How can a small protein grip a surface that is partly greasy and partly charged? The site on the putative HTH-type transcriptional regulator YybR combines a loop of proline, valine and alanine with helices and strands bearing arginine, lysine and glutamate. A binder must cover the nonpolar parts without leaving charges stranded.

Target sequence: MARRDAAEKLIADWGRGNVLAAECPSRAVLGHLTSRWGTLVMVALATGPHRFAQLRRRIGGVSERMLSQVLKDLEADGFVLREARAVVPPHVDYSLTPLGEEAAVHVIALVGWIEENLPRIPHARADAAGTAV

The starting design, a 78-residue minibinder: MVEVSKYFKVAFAYYYQMAKKNGKLDEDDVDILLGEFFFASKEELEAFKKYIKENYIAKSKAYAQTLLKLIKFVEENL

In silico complex, binder last:
Amino acid sequence: MARRDAAEKLIADWGRGNVLAAECPSRAVLGHLTSRWGTLVMVALATGPHRFAQLRRRIGGVSERMLSQVLKDLEADGFVLREARAVVPPHVDYSLTPLGEEAAVHVIALVGWIEENLPRIPHARADAAGTAV
Amino acid sequence: MVEVSKYFKVAFAYYYQMAKKNGKLDEDDVDILLGEFFFASKEELEAFKKYIKENYIAKSKAYAQTLLKLIKFVEENL
């Protein structure tokens, strides 16, 4: 009840538009933060700076193409800082900006809630029961 | 007119030395270069190709061709 009222109030109080509207500019940013790889990059970088290869190893299943695209999107949004260091050996460090650290709090809260509540989520419970299907 | 950054000038020189030492770019170096090329803009990729041709074909045709093949792969998968 209070959460429903809060959601309606949130939509009404947004001065730029409604996130449920197709043209709402918040939807692009939301999509970057909540995409499969965007979420995982935000979680990883919340623990500190990473090299590209470190991110690729920590985030199982991501390709070079997908990781680069996600990092581009998050950098363009202002959440990720990319520092290319012209030293020997050369390297690039990826880290969260202060704005990115603020966003990561919310992303981590969502991931944490999911992990904490996996037993209550019917799809995860079916998999946890160990059926072949 | 995008110019090749100092980072990339250092990187191309470093990987040239590693390829010379090892006889080829190793898998980790290829992965790093692919990530950097995927991150680059189309304008940057054109600048890289020009820079590689001007600075590395005479030094090592094999190294220059390897880099150009990586950039071509990236361009085909954008």

All structures and binding effects here are computed, and none is measured. Each step mutates the incumbent, the best design so far, and is compared with it.

What does A40L do to a binder loop residue that only grazes the target's K72? The variant is predicted to bind more weakly and is dropped. The leucine finds no lasting contact, though the binder's E36 and F39 gain some. The contacts do not explain the loss.

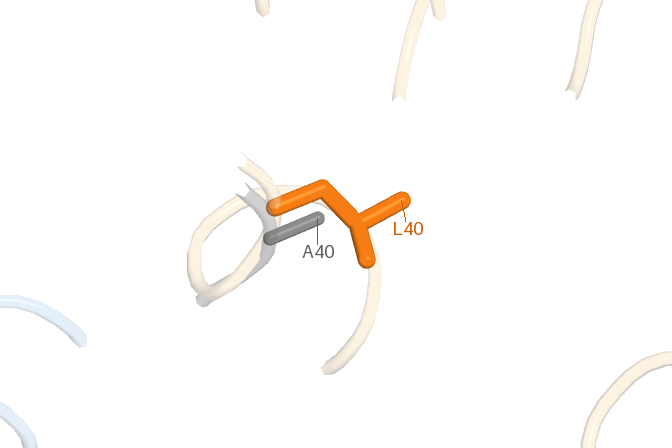
A40L, with no target residue near enough to draw; close-ups show old side chains in gray, new ones in orange and target residues in blue. Each close-up shows one of several predicted models, with close polar atoms joined by dashes; some don't hold up in repeat predictions, and the text doesn't count them.

Does Q17E matter, adding a charge in helix 1 where the glutamine has no steady partner on the target? Predicted binding is about the same, and the incumbent stays. The glutamate has no partner either, which probably explains the indifference.

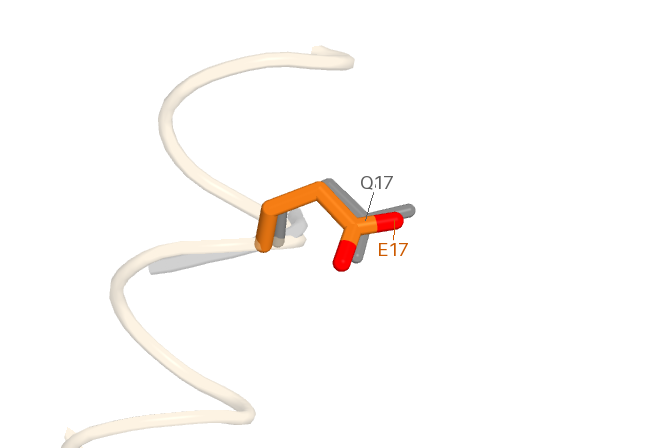
Q17E, with no target residue close enough to show.

What follows from V10Q and L78M, when the valine rests on the target's A86 and the leucine brushes its R65? The calculation disfavors the pair, which is discarded. No reliable bound arrangement emerges. A polar glutamine may suit the nonpolar loop poorly, but the two mutations cannot be separated.

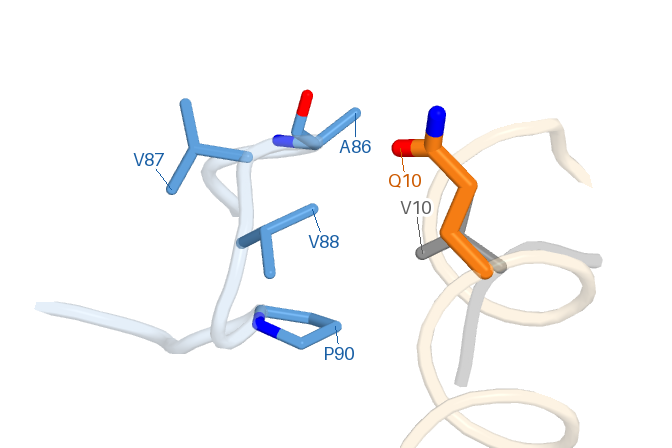
V10Q beside the target's A86, V87, V88 and P90.

The binder's G35 and N77 make backbone hydrogen bonds with the target's S68 and R65, respectively, so how do G35Y and N77L fare? Predicted binding is far weaker, and both are dropped. The model cannot place this variant with confidence. A ring replacing glycine could crowd the interface, although N77L may contribute.

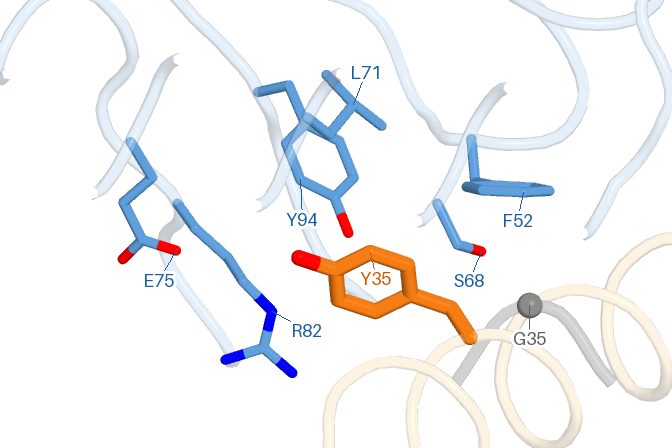
G35Y among the target's F52, S68, L71, R82 and Y94.

How about V10A, E36F and L78K, where the valine touches the target's A86, the glutamate forms a salt bridge with its R82 and the leucine skims its R65? The trio is strongly disfavored and set aside. Its placement is uncertain too. Removing the arginine's charged partner is a plausible cost, though this is not tested alone.

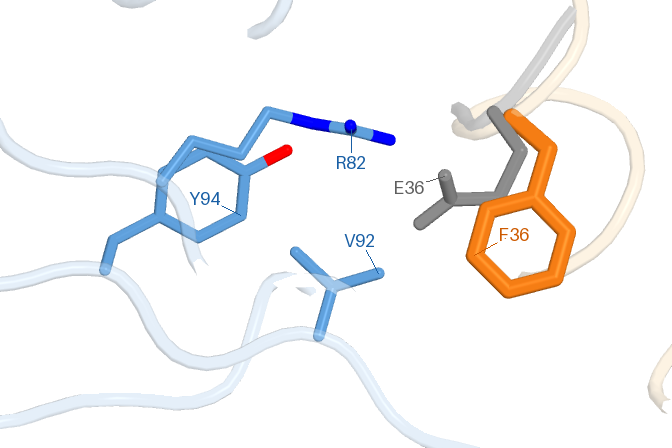
E36F near the target's R82, V92 and Y94, with the variant laid onto the earlier design's pose.

What can A19M and I32N change, when neither original residue steadily touches the target? This design is predicted to bind more tightly and becomes the incumbent. M19 makes no lasting contact, but N32 hydrogen-bonds to the backbone of the target's F52 and A53. The binder's D28 and D31 settle against that alanine and V10 reaches the target's P90, while G35 loses its hydrogen bond. An amide satisfying exposed backbone is the likely benefit, though M19 may share the credit.

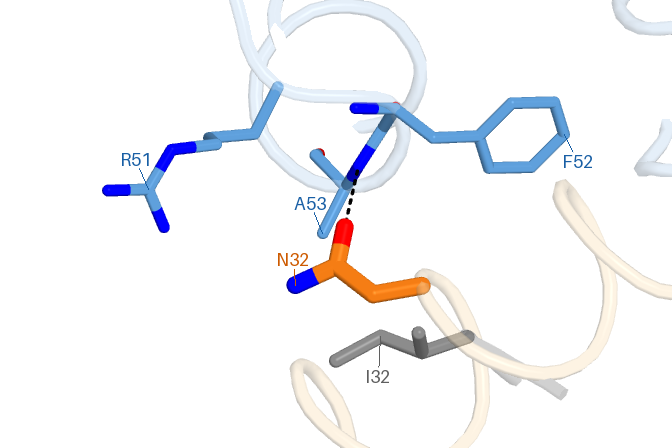
I32N beside the target's R51, F52 and A53.

The binder's V10 now lies against the target's A86 and P90, and its Y14 against P89 and P90, so what do V10F and Y14F bring? The calculation disfavors them, and neither is kept. F10 additionally reaches the target's V87 and V88, and F14 keeps both prolines, but N32 loses its bond to the target's F52. Extra bulk at the loop may shift helix 2.

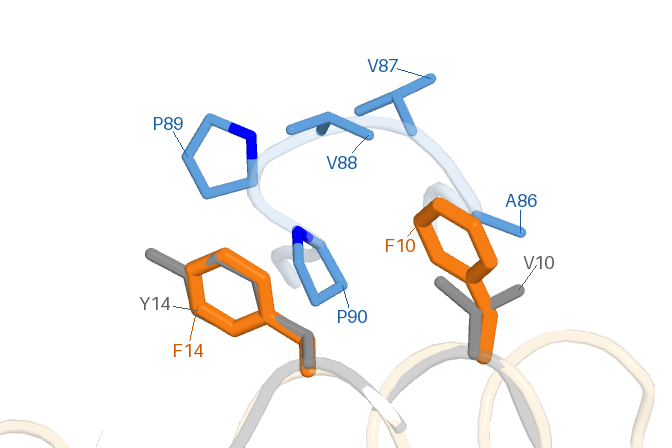
V10F and Y14F along the target's loop from A86 to P90.

What happens with A11V and D28R, given that the alanine grazes the target's P90, while the aspartate touches its A53 and pairs with its R57? Binding is predicted to weaken, so the incumbent stands. V11 sits against the proline, but R28 loses the salt bridge and N32 again lets go of the target's F52. Putting a positive charge near an arginine probably outweighs any packing gain.

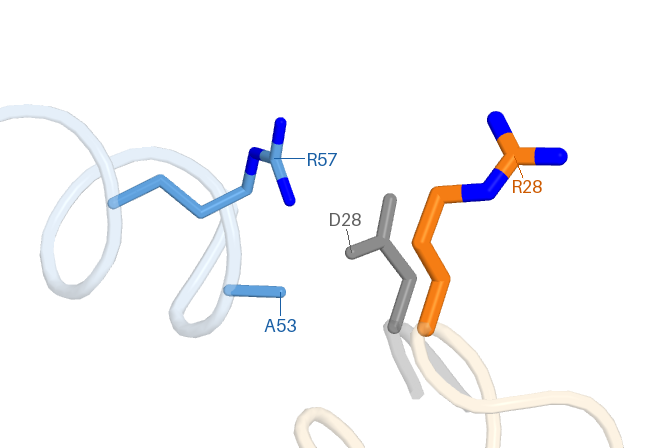
D28R with the target's A53 and R57.

The binder's Y7 lies across the target's A84, R85, A86, P90, H91 and V92, while L78 just reaches its R65, so how are Y7D and L78K received? Both are dropped, with weaker predicted binding. D7 merely brushes the target's A86, which the binder's K6 and V10 no longer hold, and K78 sits near the target's K72. Lost ring packing and charge repulsion could each contribute.

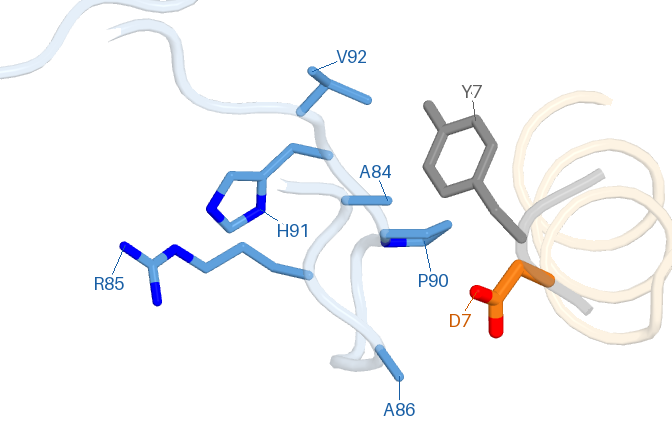
Y7D facing the target's A84 to A86 and P90 to V92.

What does N32M do on its own, replacing the asparagine bonded to the backbone of the target's F52 and A53? It is disfavored and not retained. Methionine only skims the target's P90, and its side chain cannot replace those hydrogen bonds. G35 regains its own bond, yet the result suggests that the amide at 32 matters more.

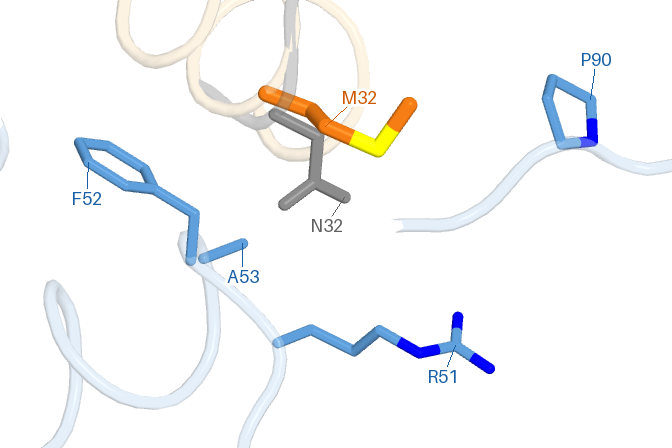
N32M near the target's R51, F52, A53 and P90.

Will Q65N register, shortening a helix 4 side chain with no steady target contact? The calculation favors it, making it the new incumbent. The asparagine also stays clear of the target, so the contacts offer no explanation.

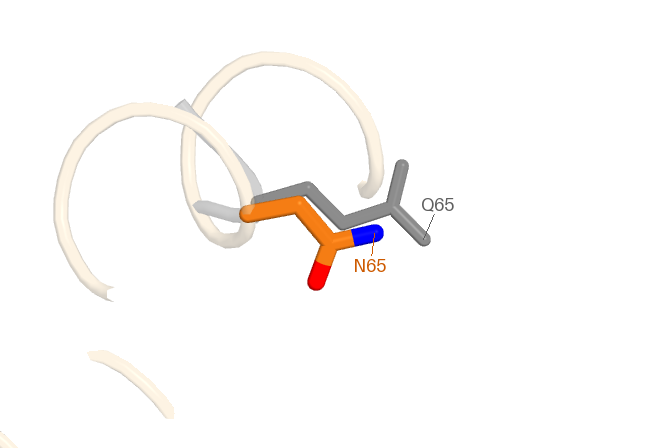
Q65N, with no target residue within drawing range.

What of A11Y and L34H, at residues that rest on the target's P90 and E64, respectively? The variant is predicted to bind much more weakly and is discarded. Both new rings keep those partners, but the binder's Y7 loses the target's H91 and V92. Tyrosine at 11 may displace its neighbor, although the histidine's share is unknown.

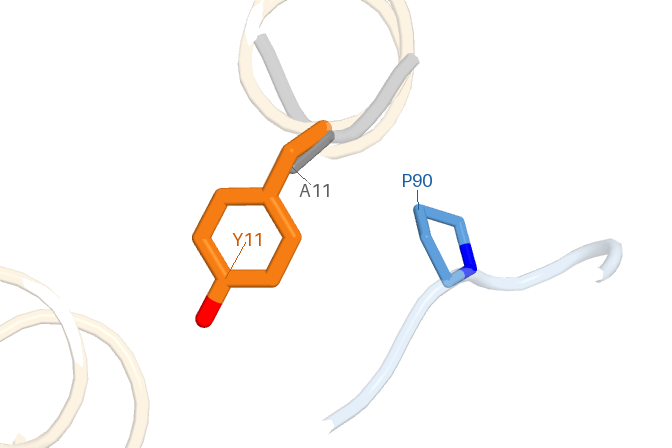
A11Y beside the target's P90.

How do F39L, A40L and F48I work together, when only the binder's F39 has steady contacts, with the target's L71, K72, R82 and Y94? Tighter binding is predicted, and all three join the incumbent. L39 keeps the lysine and arginine, while L40 and I48 stay off the target. G35 regains its bond to the target's S68, as F38 loses one to K72 and V10 leaves P90. A smaller residue at 39 may let helix 2 reseat, but no mutation is isolated here. A40L was disfavored alone, so it may be a passenger or depend on its neighbors.

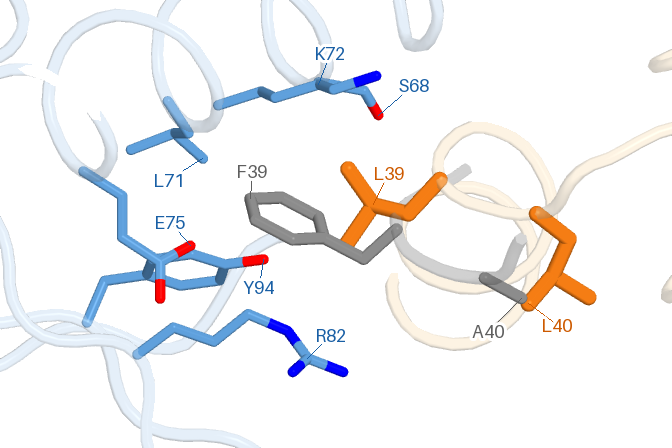
F39L and A40L near the target's S68, L71, K72, R82 and Y94.

What comes of Y7N and Y14W, with the first tyrosine spanning the target's strands and loop and the second covering its V88, P89 and P90? The calculation disfavors the pair, leaving the incumbent in place. W14 keeps its partners, but N7 hardly reaches the target's A84, and K6 and V10 come away from its A86. As with aspartate, a short polar side chain seems unable to cover this patch.

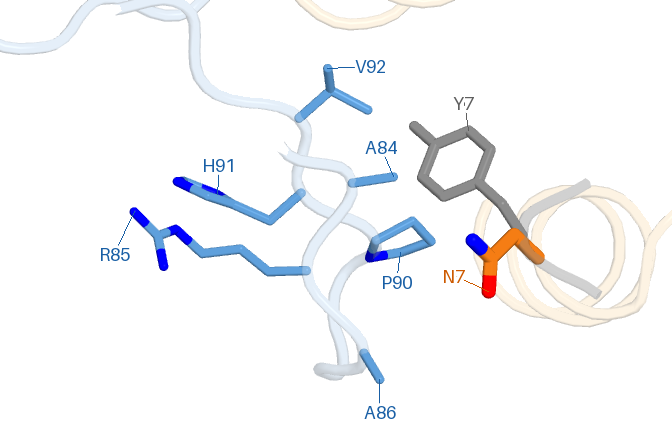
Y7N opposite the target's A84 to A86 and P90 to V92.

And Y7W with G35D, changing that same tyrosine and the glycine bonded to the target's S68? Predicted binding falls sharply, and neither is kept. W7 retains most of the patch and bonds to the backbone of the target's R85. D35 touches the target's F52 and hydrogen-bonds to its S68 and Y94, while N32 loses its bond to F52. Crowding or a buried charge at 35 may cost more than the new bonds repay.

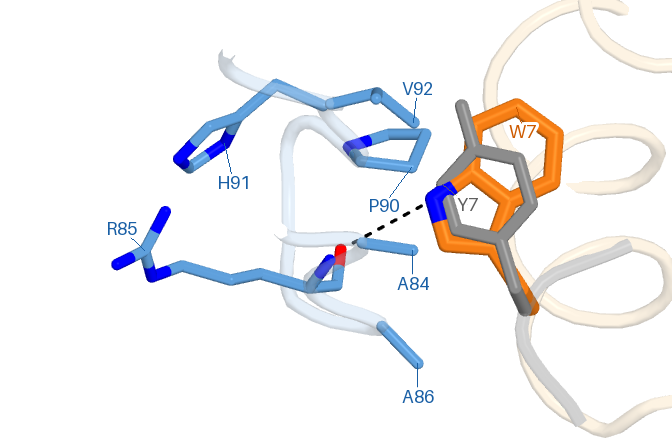
Y7W against the target's A84 to A86 and P90 to V92.

What does G35M alone do at that glycine, whose backbone meets the target's S68? It is strongly disfavored and dropped. Methionine keeps the bond and touches the target's F52, V92 and Y94, but the binder's Y7, D31 and N32 each lose a contact. Since tyrosine and aspartate here also accompany large losses, a side chain probably wedges the two surfaces apart.

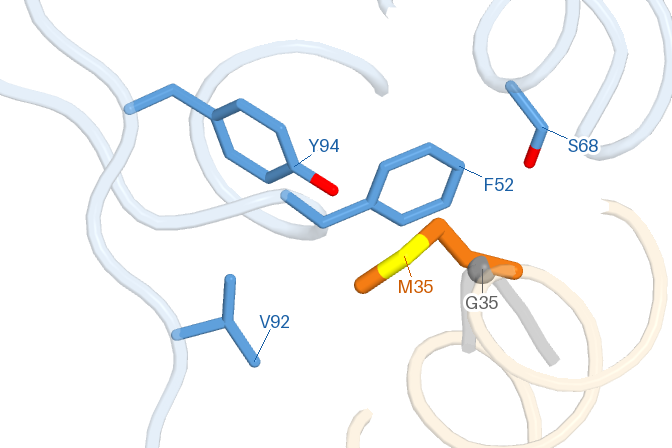
G35M among the target's F52, S68, V92 and Y94.

How do Y7L, L39N and S60N fare, when the tyrosine covers its usual patch, the leucine touches the target's K72 and R82, and the serine has no steady partner? The design is predicted to bind far more weakly and is set aside. No dependable complex is modelled, so it is only an inference that losing packing at both 7 and 39 is responsible.

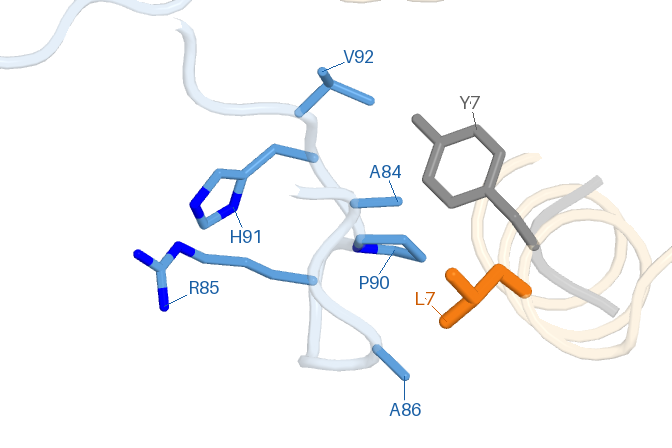
Y7L beside the target's A84 to A86 and P90 to V92.

The best design overall carries A19M, I32N, F39L, A40L, F48I and Q65N. It is predicted to bind far more tightly than the start, with a confidently modelled interface.

Its sequence: MVEVSKYFKVAFAYYYQMMKKNGKLDEDDVDNLLGEFFLLSKEELEAIKKYIKENYIAKSKAYANTLLKLIKFVEENL

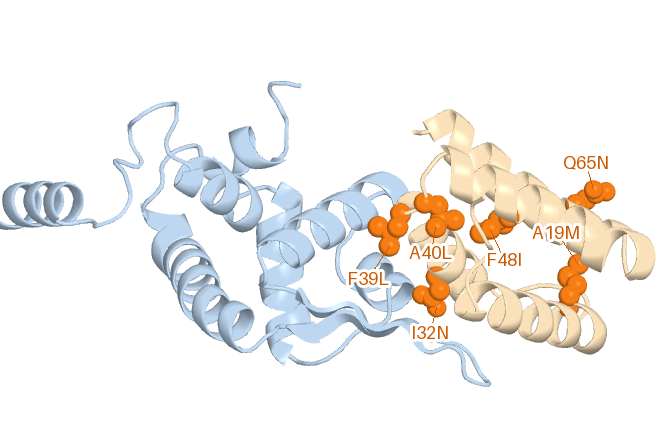
The whole final complex, with the target pale blue, the binder pale orange and side chains that differ from the start as orange spheres.

What, then, does this target want? On binder helix 1, the predictions favor tyrosine at 7 across the target's strands and loop, with small nonpolar V10 and A11 beside it and Y14 over the prolines. These positions are only changed in combinations, so each preference is tentative.

On helix 2, the clearest predicted preferences are glycine at 35, leaving room for a close approach, and asparagine at 32, bonding to the target's backbone. The favored design also sets acidic D28, D31 and E36 against the target's R57, R56 and R82, respectively. Nonpolar L34, F38 and L39 lie along the target's helix from E64 to K72, and helix 4 adds a backbone hydrogen bond from N77 to the target's R65.

The calculations argue against a side chain at 35, short polar residues at 7, extra bulk at 10 or 11, and positive charges facing the target's arginines or lysine. Added contacts are no guarantee of tighter predicted binding, especially when existing ones are lost in exchange.